# Nanobody mutations against a Stappiaceae carrier domain

A helical serine, flanked by an aspartate and a phenylalanine, marks the binding site on this target, a carrier domain-containing protein from Stappiaceae. Around it lie several hydrophobic and acidic side chains.

Target sequence: MNIELQERAVELSWLINWFREQNPTLASLADDDMESADFFAAEYIDSFGVIMLIEAAEQEFGIKFDEDDFQNRTFSKVSGLADIIRDKRTP

Starting nanobody: EVQLVESGGGLVQPGGSLRLSCTTSTSLLRLLAIGWYRQAPGKQRELVASIIGQVLILYADSMKGRFTISRDNARNTVFLEMNNLTTEDTAVYYCNAIRKDEGGIYYEYWGQGTQVTVSS

Predicted structure:
Amino acid sequence: MNIELQERAVELSWLINWFREQNPTLASLADDDMESADFFAAEYIDSFGVIMLIEAAEQEFGIKFDEDDFQNRTFSKVSGLADIIRDKRTP
Amino acid sequence: EVQLVESGGGLVQPGGSLRLSCTTSTSLLRLLAIGWYRQAPGKQRELVASIIGQVLILYADSMKGRFTISRDNARNTVFLEMNNLTTEDTAVYYCNAIRKDEGGIYYEYWGQGTQVTVSS
């Protein structure tokens, strides 16, 4: 596994763990199922949870989301958000 | 304090449409999130749709493709357009808003709700 794949795995792993901490019912889901999920549509978190997720990700990874990120159709997918975070960490 | 007033509920036949309104006592631009929840008799309140950070629009799976959230900033009003209604959409629909003050404290507000009844 090359270094670039491991770096994306960091963001994804952080998100999966974060969702499990917010919603313990997710403990039984496979990582692959969570990775492909829309976390709002599947109700992993509510509107307040999305606000907390944004702030937590910005603090953890030292990034700032902008309007283009929020308008990205993949923002609410776990894998898509991981990619957006990765892209903002690497200018 | 932010006040939220829902309107537009009523009785509708299956397959029908309704448009709900939520008017706020403050500018929508001051809110971190505004959206809709619903609660059917004997069930827990569930998420319907939300606008977060002015541009992020999110829907619960059960509403996918049938409901549209929108807003009119000039009138401090958010809307929920509901189409192809079924009896399972019968519920009280609540407007919900979240604000953060300069001290970092979150405030959550709820309206009193508006009844939607889908019955043949």

Numbering runs sequentially along each chain rather than following an antibody scheme. All structures were models, and every binding outcome was a prediction drawn from them, not a measurement. Each round mutated the working design, the best nanobody up to that point, and was compared with it.

## Round 1: L to F at 56, I to T at 98

The nanobody's L56, in CDR2, rested against target F75, while I98, in CDR3, touched target S47, F48 and I51. Mutating both greatly reduced predicted binding. No reliable pose emerged, so neither the bulkier ring nor the smaller, more polar threonine could be singled out.

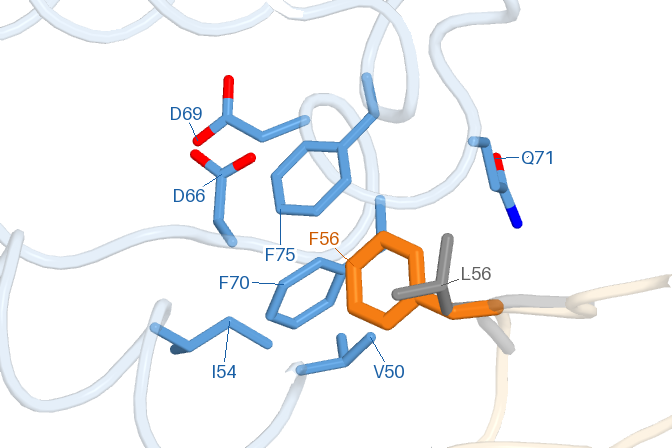
L to F at position 56, overlaid on the earlier pose near target F70 and F75, with the old side chain gray, the new one orange and target residues blue. These views use one predicted model apiece and draw its polar contacts as dashes; the description keeps to bonds found in a majority of the models.

## Round 2: L to K at 58

L58 in CDR2 lay against target F40 and V50. The lysine variant came out far behind in the prediction, with no dependable placement on the target. Burying a charge between those nonpolar side chains was probably costly.

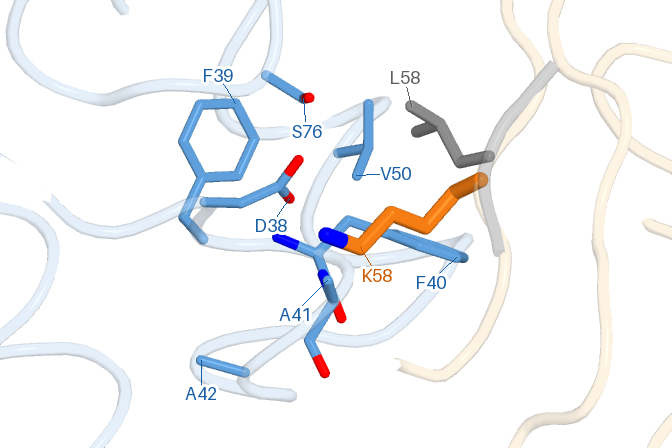
L to K at position 58, overlaid on the earlier pose near target F40 and V50.

## Round 3: I to T at 52, L to F at 56

Both mutations fell in CDR2, where I52 contacted target S47 and V50, and L56 met target F75. Computed binding went down sharply, and the pose became uncertain. Either the added polarity at 52 or the added bulk at 56 could have been responsible.

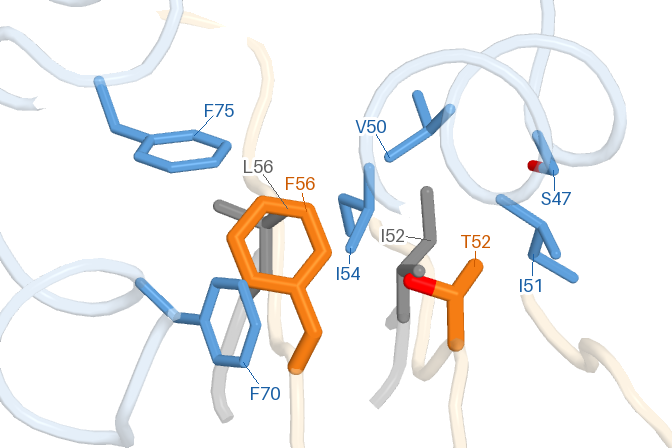
I to T at position 52 and L to F at position 56, with target S47, V50 and F75.

## Round 4: E to K at 108

E108 in CDR3 made no consistent contact with the target. Reversing its charge was expected to enhance affinity, and the variant became the working design. K108 lay against target F48. Its long hydrocarbon stem could cover part of the ring, and a positive charge plausibly suited this acidic target better.

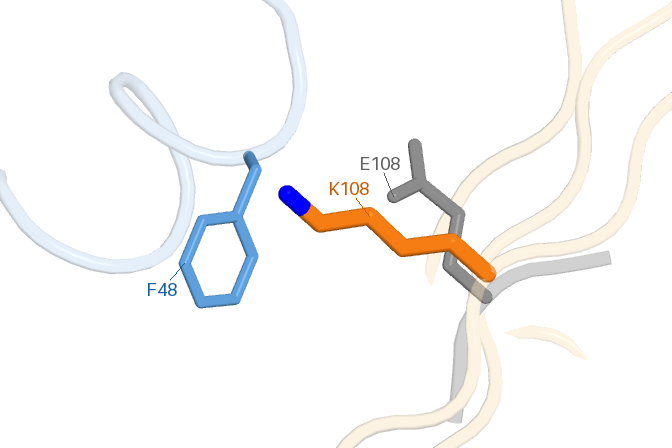
E to K at position 108, beside target F48.

## Round 5: L to V at 32, S to R at 50

L32 in CDR1 touched target I51, and S50 in CDR2 hydrogen-bonded to target S47. Together, the mutations were predicted to destabilize the complex severely, and no trustworthy pose remained. Arginine may have been too large for the serine's place, but it was not tested alone.

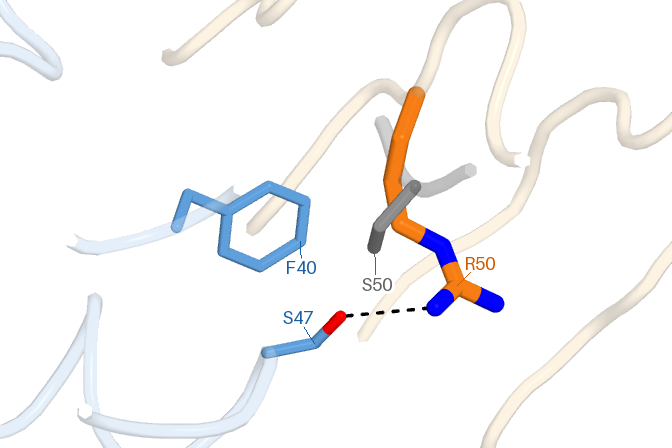
S to R at position 50, with target F40 and S47.

## Round 6: L to F at 56, Y to F at 106

L56 now touched both F70 and F75 of the target. Y106, in CDR3, leaned on target F48 and I51 and hydrogen-bonded to target E55. Predicted binding was much reduced for the pair. Without a credible pose, the effects of enlarging one side chain and removing the other's hydroxyl could not be separated.

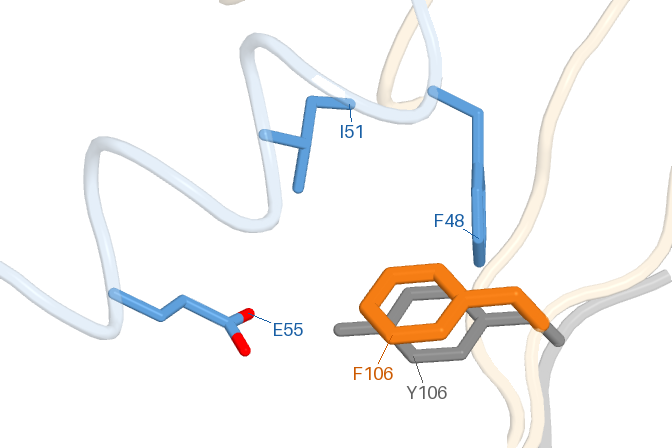
Y to F at position 106, with target F48, I51 and E55.

## Round 7: L to F at 58

Here the leucine contacting target F40 and V50 became a larger hydrophobic residue. Computed binding fell steeply, and the model could not place the nanobody with confidence. The spot seemed to demand a particular shape as well as nonpolar character.

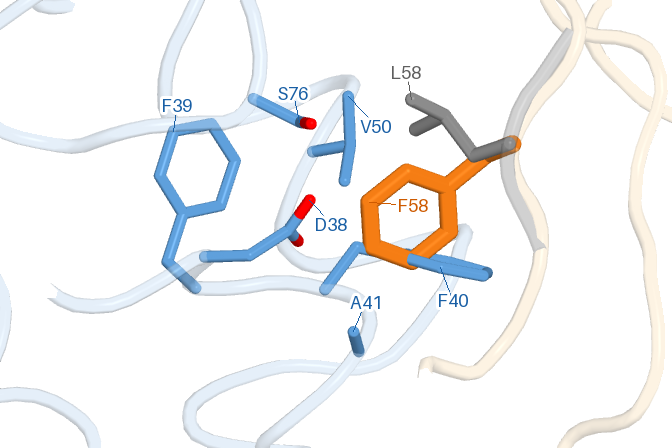
L to F at position 58, overlaid on the earlier pose near target F40 and V50.

## Round 8: Y to F at 106

This mutation alone removed the hydroxyl that bonded to target E55. The variant came out behind in the prediction. F106 still touched target F48 and I51, so the missing hydrogen bond was the likely cause. The drop was smaller than in round 6, suggesting that F56 had added to that loss.

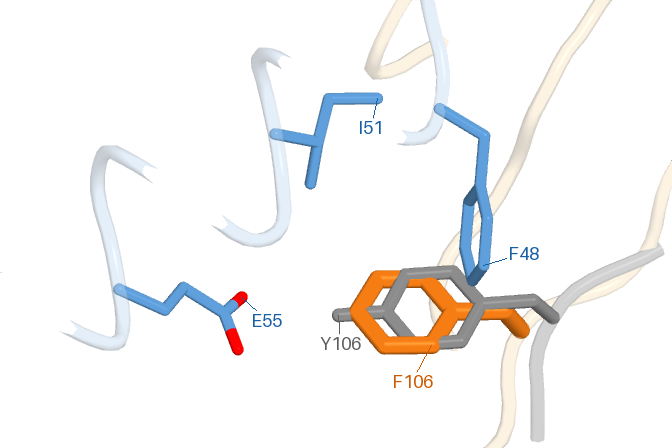
Y to F at position 106, beside target F48, I51 and E55.

## Round 9: K to Y at 108

K108, which rested on target F48, was exchanged for an aromatic residue. The swap was expected to reduce affinity. Y108 also reached F48, so that contact alone did not explain the preference for lysine. With both glutamate and tyrosine behind, positive charge was the likelier advantage.

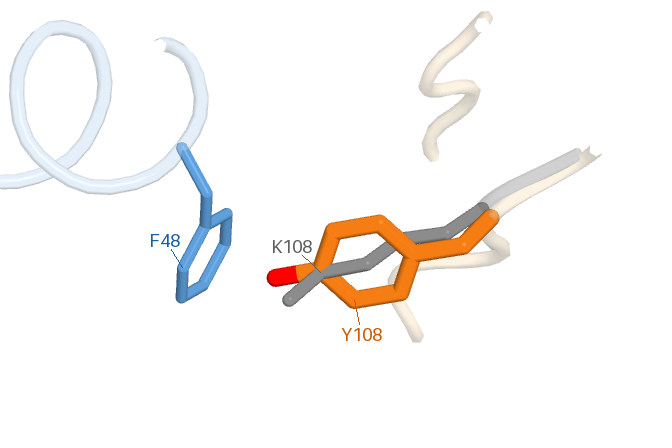
K to Y at position 108, beside target F48.

## Round 10: L to K at 56

Lysine replaced the leucine lying against target F70 and F75. Predicted binding was heavily reduced. K56 kept F70 and hydrogen-bonded to the backbone of target N72, but lost F75. The polar bond apparently could not make up for leucine's fit against both rings.

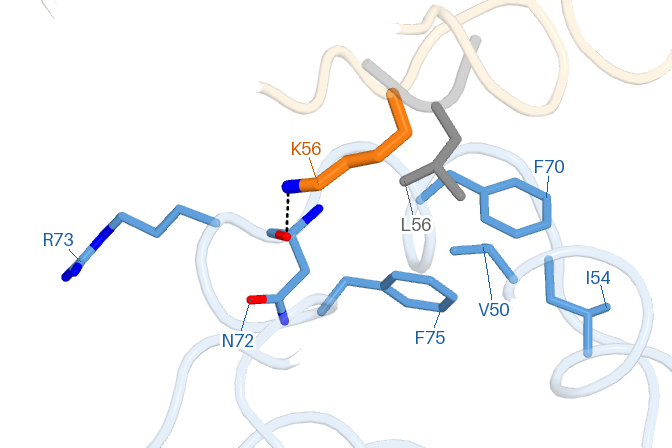
L to K at position 56, with target F70, N72 and F75.

## Round 11: L to S at 32, V to A at 55

Two side chains shrank: L32, which contacted target I51, and V55 in CDR2, which contacted target E67 and F70. Predicted binding was improved, and both mutations entered the working design. S32 only grazed I51, while A55 kept both partners. Less crowding might have helped, but the contacts offered no clear explanation, and neither mutation could be credited alone.

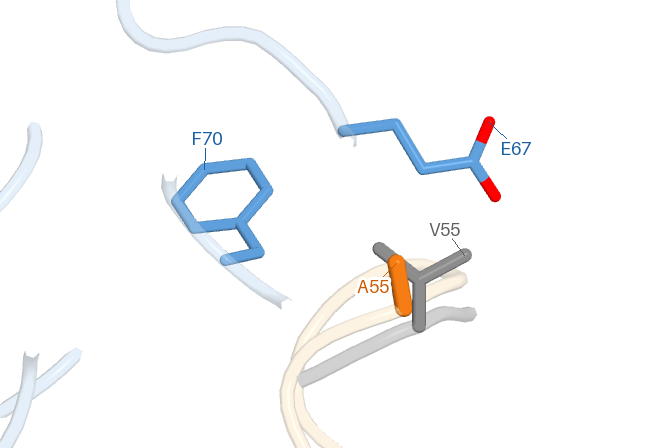
V to A at position 55, beside target E67 and F70.

## Round 12: G to F at 53

G53 in CDR2 had no lasting contact with the target. With phenylalanine there, computed binding went up, and the mutation was carried forward. F53 nestled against target I51, I54 and F70, although the nanobody's Y106 lost a contact with target M52. The ring probably covered hydrophobic surface that glycine had left open.

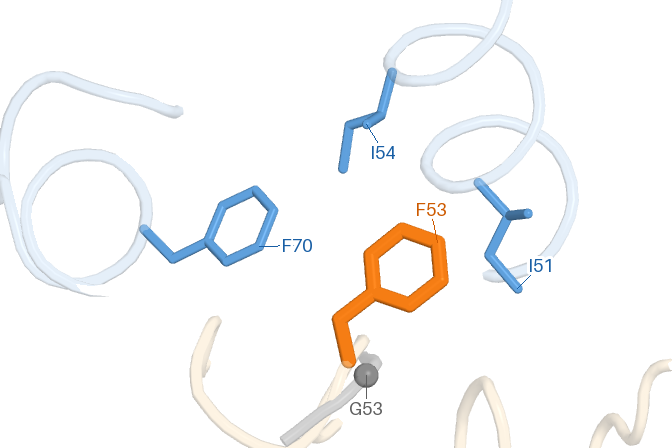
G to F at position 53, with target I51, I54 and F70.

## Round 13: I to R at 98

I98 sat against target S47, F48 and I51. Arginine was predicted to destabilize the complex. R98 kept F48 and I51 but lost S47. In the nanobody framework, Y37 lost its hydrogen bond to the target's S47 backbone, and L47 lost target E43 and D46. The long, charged side chain may have shifted the nanobody.

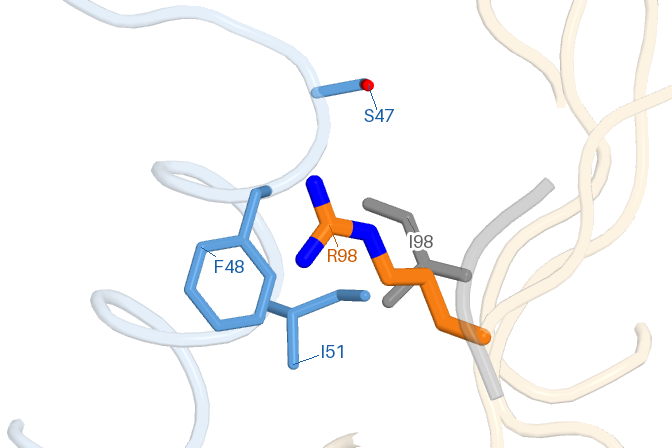
I to R at position 98, with target S47, F48 and I51.

## Round 14: L to I at 58

This mutation moved only a branch point in the side chain touching target F40 and V50. The variant came out behind in the prediction. I58 kept F40 but lost V50. The nanobody's L56 gained target F40, while its L47 lost target F40, E43 and D46. Branching nearer the backbone seemed to disturb the surrounding fit.

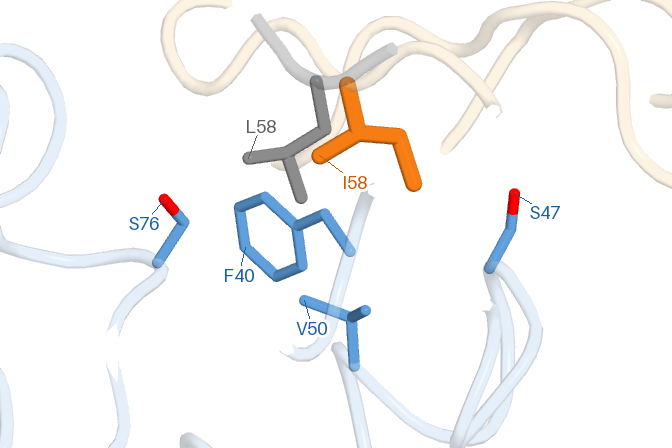
L to I at position 58, with target F40 and V50.

## Round 15: L to F at 58

Phenylalanine again replaced the leucine beside target F40 and V50, now in the updated working design. It was expected to reduce affinity greatly. F58 kept both partners and added target S76, but the nanobody's Y37 lost its bond to the target's S47 backbone, and its L47 lost target E43 and D46. The ring may have wedged the framework away.

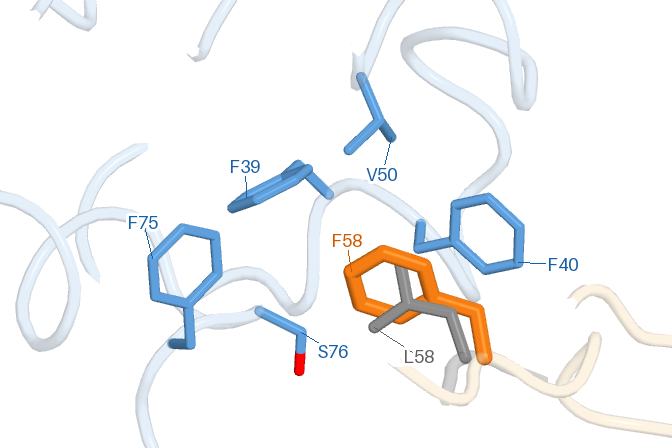
L to F at position 58, with target F40, V50 and S76.

## Round 16: A to G at 33, Y to F at 59

A33 in CDR1 only brushed target S47 and I51, and Y59 in CDR2 only brushed target F40 and A41. Predicted binding was essentially unchanged, so neither mutation was kept. G33 still skimmed I51, and F59 skimmed both earlier partners. The nanobody's I52 gained target I51, and its K64 formed a salt bridge with target D38, without evident net benefit.

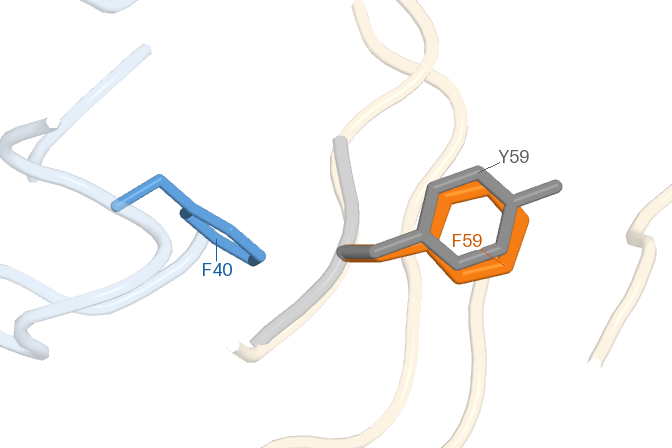
Y to F at position 59, beside target F40.

## What the predictions favored

The best design came from round 12 and carried S32, F53, A55 and K108. It came out far ahead of the starting nanobody in the prediction, with a confidently modeled interface.

Final nanobody: EVQLVESGGGLVQPGGSLRLSCTTSTSLLRLSAIGWYRQAPGKQRELVASIIFQALILYADSMKGRFTISRDNARNTVFLEMNNLTTEDTAVYYCNAIRKDEGGIYYKYWGQGTQVTVSS

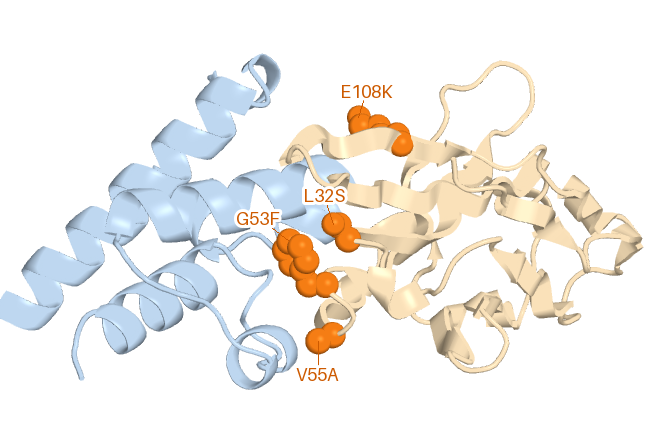
The final complex, with the target pale blue, the nanobody pale orange and side chains differing from the start as orange spheres.

The predictions favored closely fitted hydrophobic side chains: L58 on target F40 and V50, L56 on target F70 and F75, F53 on target I51, I54 and F70, and I98 on target S47, F48 and I51. They also favored Y106, with its hydroxyl bonded to target E55, and a positive K108 beside target F48. Small residues at 32 and 55 were preferred as a pair.

Other nanobody contacts held in the final model without being tested individually. S50 and Y37 hydrogen-bonded to target S47, I52 touched target S47 and V50, and K100 formed a salt bridge with target E55. L47 lay against target F40, E43 and D46, and D61 made a backbone hydrogen bond with target A41.

The predictions argued against lysine at 56 or 58, arginine at 98, and even conservative replacements for L58. Phenylalanine at 56 was suspect, though never isolated. Added bulk was favored at 53, where glycine had left room, and disfavored at 58, where it appeared to cost neighboring framework contacts.